# A nanobody against a Rhodoluna limnophila RelE family toxin

The site on this type II toxin-antitoxin system RelE family toxin from Rhodoluna limnophila posed a mixed chemical problem. Its largely helical surface offered leucines to cover, but among them lay a glutamate and backbone groups that are costly to bury without hydrogen bond partners.

Target sequence: MPQYTVEYRASAQRALLTELPLKIALAAEAFINGPLRENPQRVGKKLGKEFSRLWSARLATYRIIYEIREEQIVIVVVDVRHRAHVYAARRITG

Starting nanobody (VHH) sequence: EVQLVESGGGLVQPGGSLRLSCAASGFTFNEHYMSWVRQAPGKGLEWVSYITALLGLTNYADSVKGRFTISRDNSKNTLYLQMNSLRAEDTASYYCARNGDGPYSFDVWGQGTLVTVSS

Predicted structure:
Amino acid sequence: MPQYTVEYRASAQRALLTELPLKIALAAEAFINGPLRENPQRVGKKLGKEFSRLWSARLATYRIIYEIREEQIVIVVVDVRHRAHVYAARRITG
Amino acid sequence: EVQLVESGGGLVQPGGSLRLSCAASGFTFNEHYMSWVRQAPGKGLEWVSYITALLGLTNYADSVKGRFTISRDNSKNTLYLQMNSLRAEDTASYYCARNGDGPYSFDVWGQGTLVTVSS
């Protein structure tokens, strides 16, 4: 089964590069590069309502927000944010 | 013993290119963000670029954006800096550094490799 190619929106890049505590950033990289790429539907769940194209996977008190593009076999990581902010509409856009 | 060893420096004309390498040993390379930091003669340290451990995301100082490319090969425990369109102000000792607790925190340093950009 082919692994997904991973792409990153600007907000995800900022999170991984500078905003997250380094231990969280390293854990997020390992998760994205492993479990997420292997089976993005299994490791996360769909967000609802106006975010219905987005998925969320759990990483401690943080969440990895992503979109799955099935036909291209691509995951677009949108953001990595604290669980309290997952449904904050302004912060999900990226 | 934790070591970083740079190579690839030298004399180059303005507009030229060089590729720096940094061989890492004594630690798990793919668990660390890595940086290049430079020091021009008689000046302080200037951060140049860093790269994340596994996903290859990068950030650059404004002074080198579009001209320099940081990369890594985790299977070879090696960090690289491709330097294109070199200018006289790029003349410096270039240090490979392992990031510590943040993007501008460095806990292991190499000895440096000298790059001289001169006509």

Residues are numbered sequentially along each chain, not by an antibody scheme. At the start, the binder's CDR2 lay against target Tyr8, Leu16 and Leu17 and hydrogen bonded to target Glu29, while Tyr33 of CDR1 met target Leu22 and Leu26. All structures and binding outcomes here were computed, not measured.

## Asp101Trp

Asp101Trp greatly diminished predicted binding. At this CDR3 position, aspartate and tryptophan alike only grazed target Leu22. Elsewhere, binder Thr52 lost contact with target Leu17, and binder Leu57 with target Gln13, suggesting that the large ring disturbed the fit without adding useful packing.

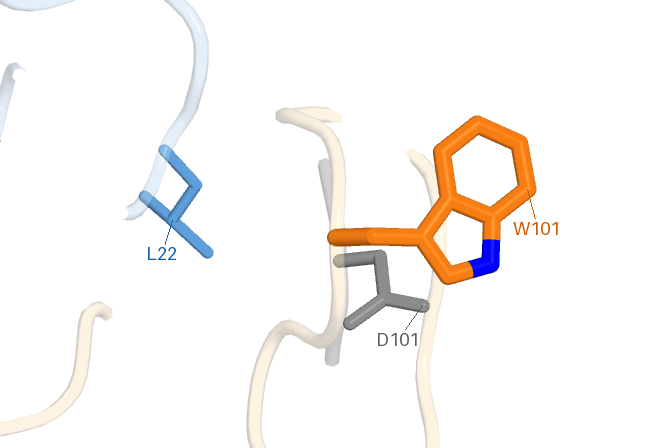
Asp101Trp beside target Leu22, with the old side chain gray, the new one orange and the target blue. Here and below, any dashes link polar atoms that lie close in one sampled model; the text goes by what most predictions agree on, which may be fewer bonds.

## Leu57Phe

Compared with the running best, still the starting sequence, Leu57Phe showed a large loss of predicted affinity. The CDR2 phenylalanine met target Tyr8, Gln13, Leu16 and Leu17 as leucine had, but binder Leu55 parted from target Ile32. Shape probably mattered here as well as hydrophobicity.

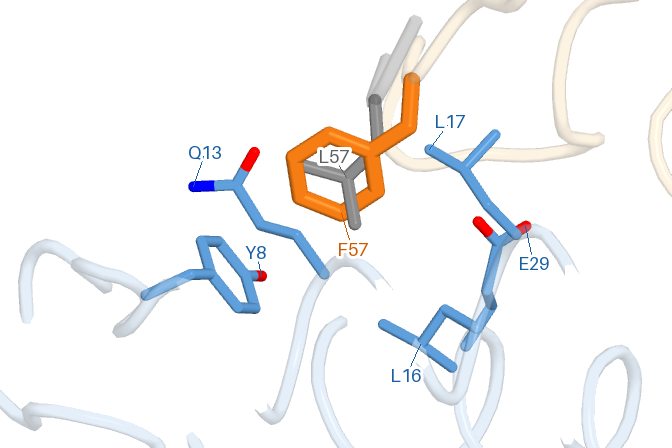
Leu57Phe with target Tyr8, Gln13, Leu16 and Leu17.

## Leu55Glu

Given Leu55Glu, the design was expected to fall far short of the running best. This CDR2 leucine had rested against target Tyr8, Glu29, Ile32 and Asn33, with its backbone hydrogen bonded to Glu29. The variant could not be placed reliably, plausibly because it traded nonpolar packing for a negative charge beside that glutamate.

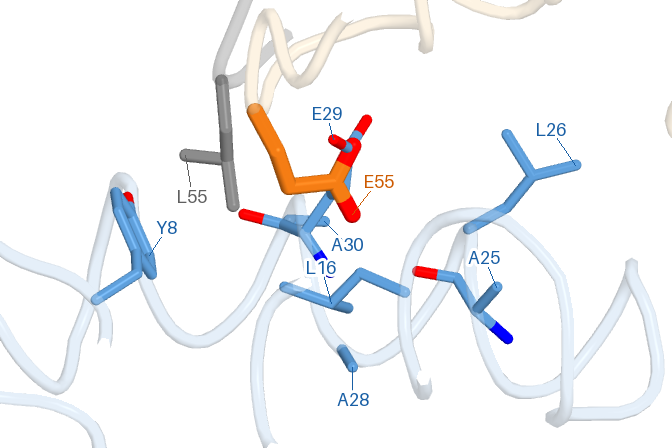
Leu55Glu laid onto the earlier pose, near target Tyr8, Leu16 and Glu29.

## Asn99Leu

For the Asn99Leu design, predicted affinity rose, and it became the running best. Neither residue at this CDR3 position touched the target consistently, so the contacts did not explain the gain.

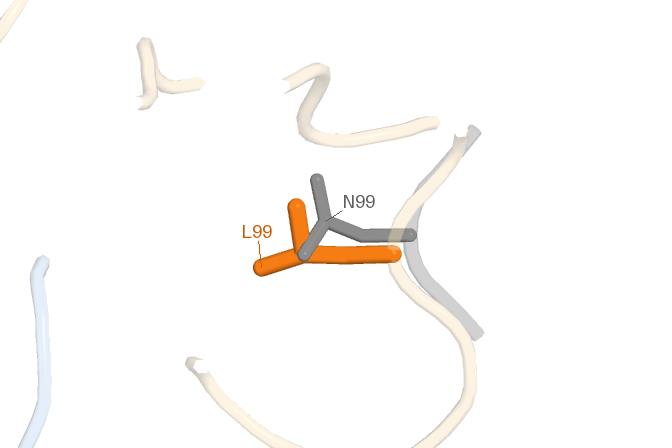
Asn99Leu, with no target residue close enough to be drawn.

## Ala53Arg

Ala53Arg was predicted to come out far behind the running best if tested. Alanine in CDR2 had hydrogen bonded to target Glu29 through its backbone. Arginine might seem a natural partner for that acid, but no dependable binding arrangement emerged, perhaps because its long side chain lacked room.

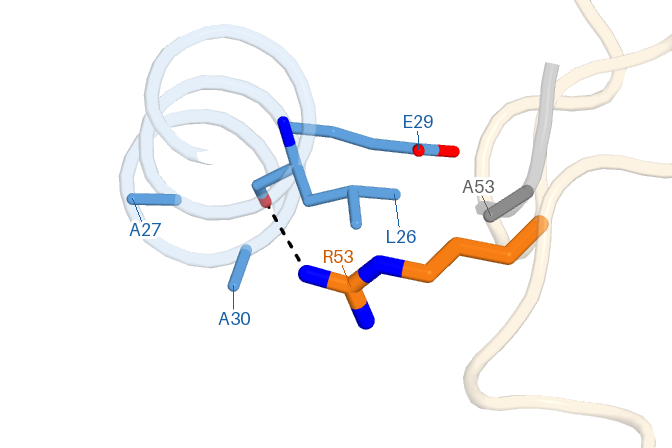
Ala53Arg with target Leu26, Ala27, Glu29 and Ala30.

## Tyr33His

The Tyr33His form was modelled as gripping the target far less tightly. The CDR1 tyrosine had hydrogen bonded to the backbone of target Leu16 while covering target Leu22 and Leu26. With histidine, the binder's placement became uncertain. The shorter, more polar ring probably could not do both jobs.

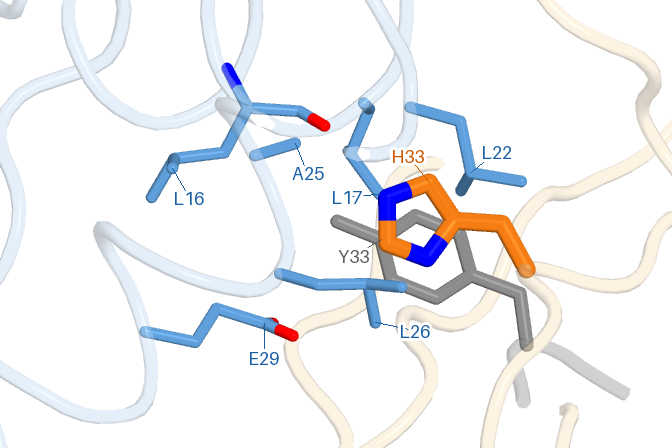
Tyr33His with target Leu16, Leu22 and Leu26.

## Thr52His

Thr52His sharply diminished predicted binding. Threonine in CDR2 had suited the mixed surface, touching target Leu17 and Glu29 and hydrogen bonding to the latter. The variant had no trustworthy pose, possibly because an imidazole ring could not fit where the small hydroxyl group had sat.

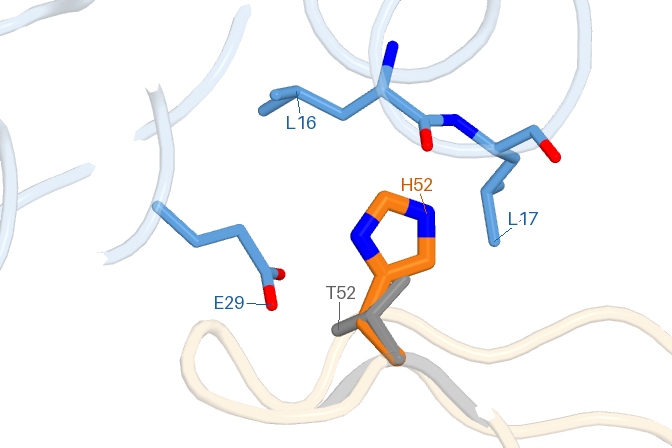
Thr52His laid onto the earlier pose, near target Leu16, Leu17 and Glu29.

## Tyr33Asp

Compared with the running best, the binder carrying Tyr33Asp showed a large loss of predicted affinity. Its position on the target was unresolved. Aspartate likely lacked both tyrosine's reach to the backbone of target Leu16 and its nonpolar face for target Leu22 and Leu26.

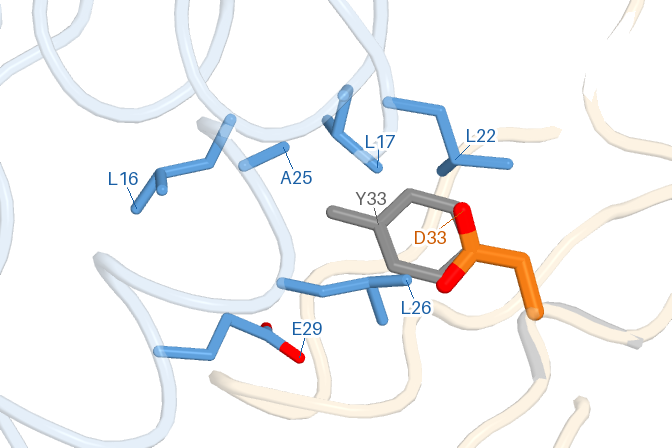
Tyr33Asp laid onto the earlier pose, near target Leu16, Leu22 and Leu26.

## Pro103Tyr

Given Pro103Tyr, the design was expected to surpass the running best. Proline in CDR3 had only brushed target Thr18, whereas tyrosine lay against target Leu17, Thr18 and Leu22 and hydrogen bonded to the backbone of target Leu20. A ring with a polar tip appeared well suited to leucines beside an accessible loop backbone. The replacement was carried forward with Asn99Leu.

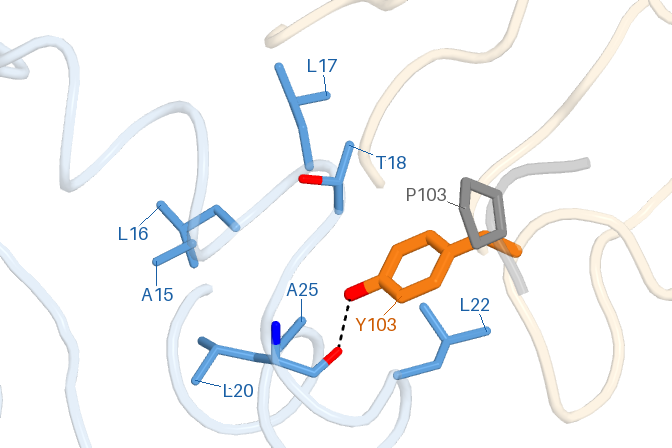
Pro103Tyr with target Leu17, Thr18, Leu20 and Leu22.

## Ala53Gly

For the Ala53Gly design, predicted affinity fell relative to the new running best. The backbone hydrogen bond to target Glu29 survived, but binder Thr52 lost contact with target Leu17. Removing the methyl group may have made CDR2 too flexible.

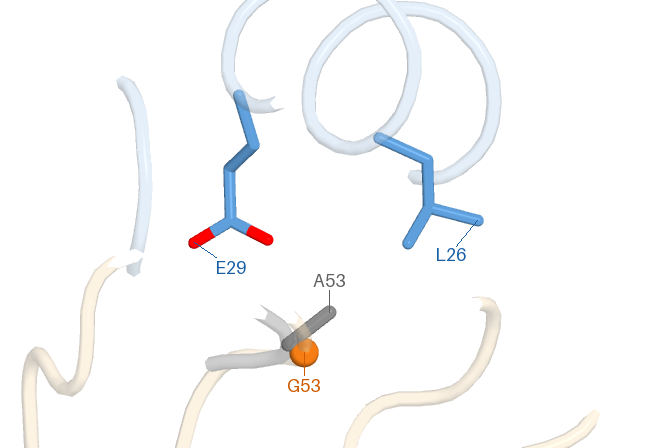
Ala53Gly with target Leu26 and Glu29.

## Ala53Phe

Ala53Phe was predicted to finish far behind the running best. No reliable complex emerged to show whether the backbone bond to target Glu29 could persist. As with arginine, crowding was a plausible cause, this time without any charge involved.

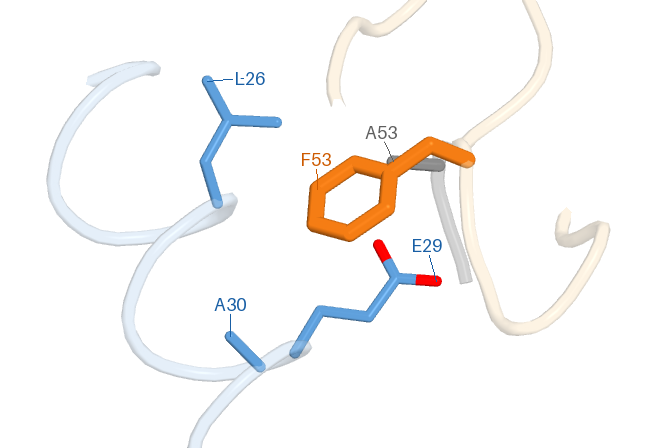
Ala53Phe with target Leu26, Glu29 and Ala30.

## Leu54Phe

The Leu54Phe form was computed to hold the target less tightly. Both CDR2 residues touched target Glu29, Ala30 and Asn33 and made a backbone hydrogen bond to Glu29. The ring found no new partner, and binder Thr52 lost contact with target Leu17, hinting at a shifted loop.

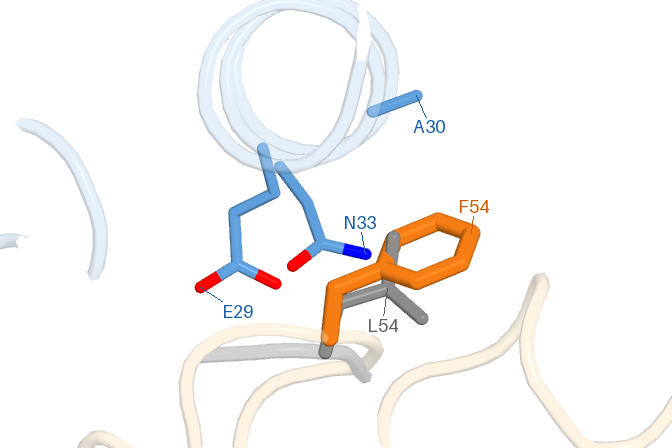
Leu54Phe with target Glu29, Ala30 and Asn33.

## Leu54Thr

Leu54Thr diminished predicted binding. Threonine kept the backbone bond to target Glu29 and added a side-chain hydrogen bond to it, but gave up leucine's packing against target Glu29, Ala30 and Asn33. Binder Thr52 again parted from target Leu17. The added bond apparently did not repay the lost packing.

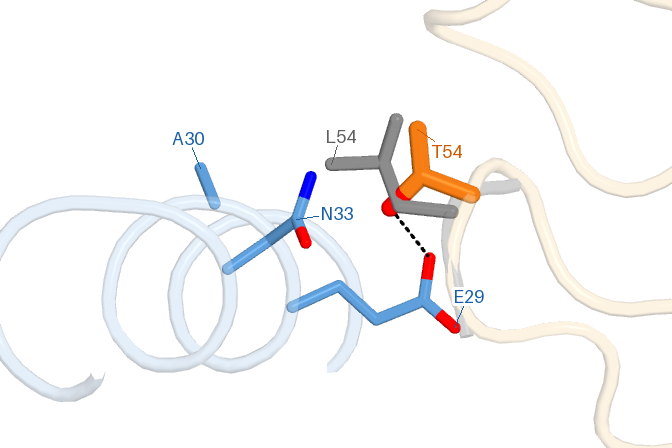
Leu54Thr with target Glu29, Ala30 and Asn33.

## Tyr103Thr

Against the running best, the binder carrying Tyr103Thr showed a loss of predicted affinity. Threonine made no lasting contact where tyrosine had engaged target Leu17, Thr18, Leu22 and the Leu20 backbone. Binder Leu99, which by then touched target Leu22, lost that contact, and binder Tyr33 lost one with target Glu29. The ring may therefore have helped seat other residues too.

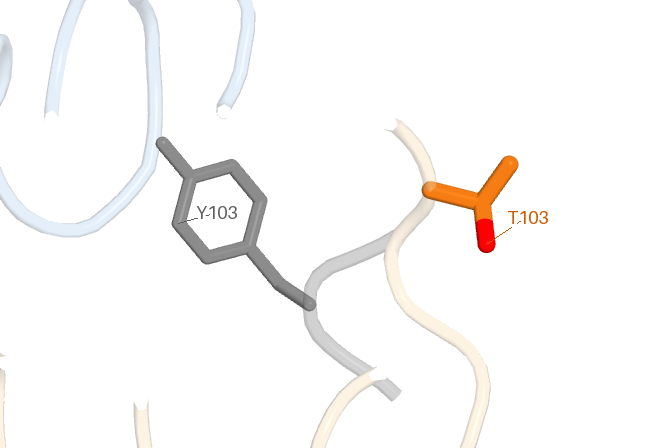
Tyr103Thr, with the old binder laid onto the new pose and no target residue close enough to be drawn.

## Tyr33Gln

Given Tyr33Gln, the design was expected to fall far short of the running best. Tyrosine had bonded to the backbone of target Leu16 and lain against target Leu22, Leu26 and Glu29, while glutamine left the pose in doubt. Together with histidine and aspartate, it suggested that a polar group could not substitute for tyrosine's length and broad ring.

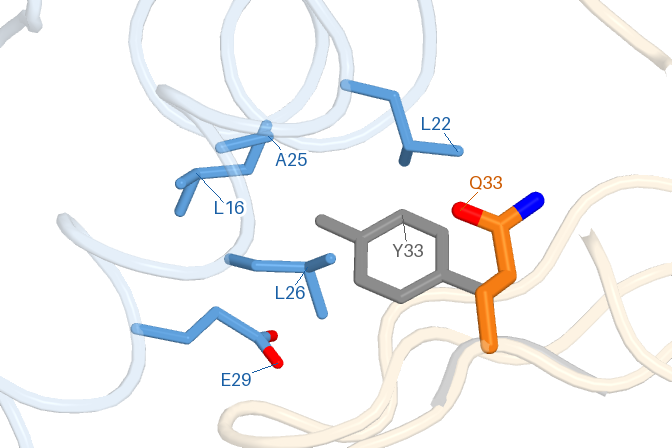
Tyr33Gln laid onto the earlier pose, near target Leu16, Leu22, Leu26 and Glu29.

## Ala53Met

For the Ala53Met design, predicted affinity fell steeply. Methionine retained the backbone bond to target Glu29 and added packing against target Leu26, Glu29 and Ala30. However, binder Thr52 lost its packing with target Leu17 and Glu29, as did binder Tyr33 with Glu29. Bulk here seemed to gain contacts by displacing its neighbours.

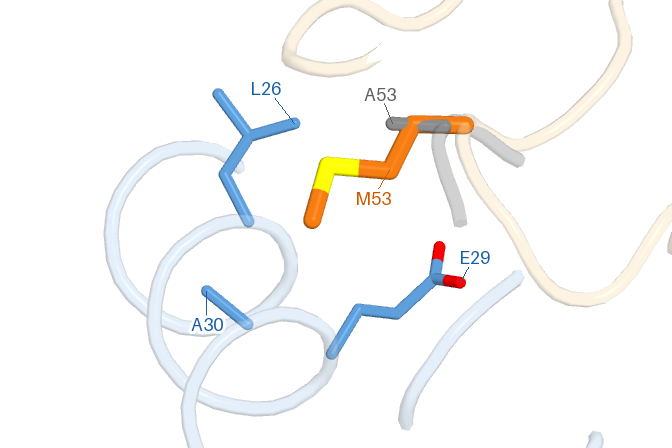
Ala53Met with target Leu26, Glu29 and Ala30.

## Tyr50Arg

Tyr50Arg was predicted to come out ahead of the running best, and it was kept. Arginine in CDR2 preserved the hydrogen bond to the backbone of target Leu17 but not tyrosine's packing against that residue. Binder Asn59 now met target Leu17, and binder Tyr103 gained packing with target Leu20, so the benefit may have come from a better fit nearby.

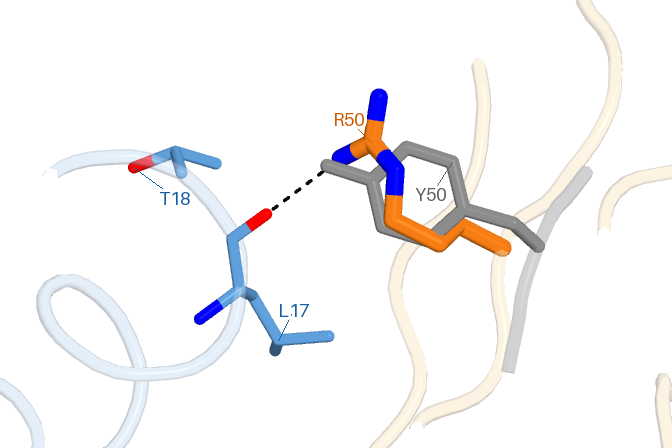
Tyr50Arg with target Leu17 and Thr18.

## His32Tyr

The His32Tyr form was modelled as gripping the target less tightly. Histidine in CDR1 had skimmed target Leu26, and tyrosine found no stable contact. Binder Leu99 lost its packing with target Leu22, and binder Tyr103 with target Leu17 and Leu22, suggesting an indirect disturbance of CDR3.

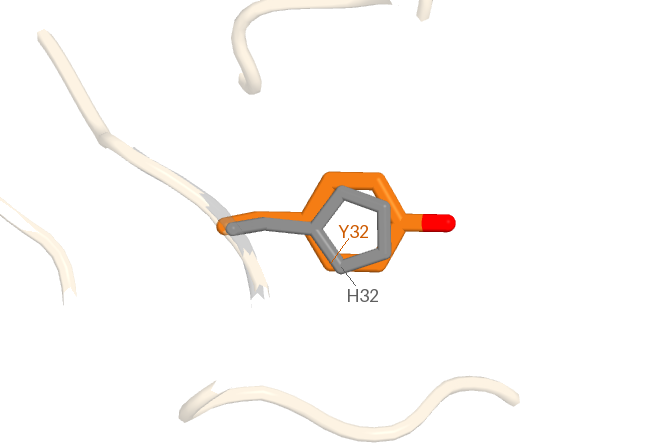
His32Tyr, with no target residue close enough to be drawn.

## The resulting design and what the target wants

The best design overall carried Tyr50Arg, Asn99Leu and Pro103Tyr, and was predicted to bind far better than the start.

Final sequence: EVQLVESGGGLVQPGGSLRLSCAASGFTFNEHYMSWVRQAPGKGLEWVSRITALLGLTNYADSVKGRFTISRDNSKNTLYLQMNSLRAEDTASYYCARLGDGYYSFDVWGQGTLVTVSS

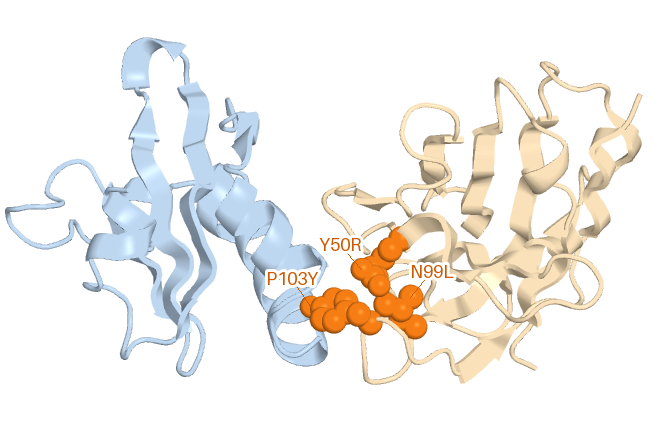
The whole final complex, with the target pale blue, the binder pale orange and the side chains that differ from the start as orange spheres.

The predictions favored preserving the CDR2 arrangement around target Glu29, which accepted hydrogen bonds from binder Thr52 and the backbone of binder residues 53 to 55. Alanine suited position 53 better than glycine, and much better than arginine, phenylalanine or methionine. Leucines at binder positions 54, 55 and 57 supplied the surrounding packing and outperformed every alternative tried.

They also favored tyrosines at binder positions 33 and 103, each covering target leucines while hydrogen bonding to target backbone. Arginine was preferred at binder position 50, where it reached the backbone of target Leu17. Leucine was preferred at binder position 99, although its contact with target Leu22 appeared only after the initial gain.

The predictions argued against shorter polar residues at binder positions 33, 54 and 103, an acid at 55, and larger aromatic side chains at 32, 52, 53, 54, 57 and 101. New contacts tended to help when they extended the interface and left the existing CDR2 packing intact.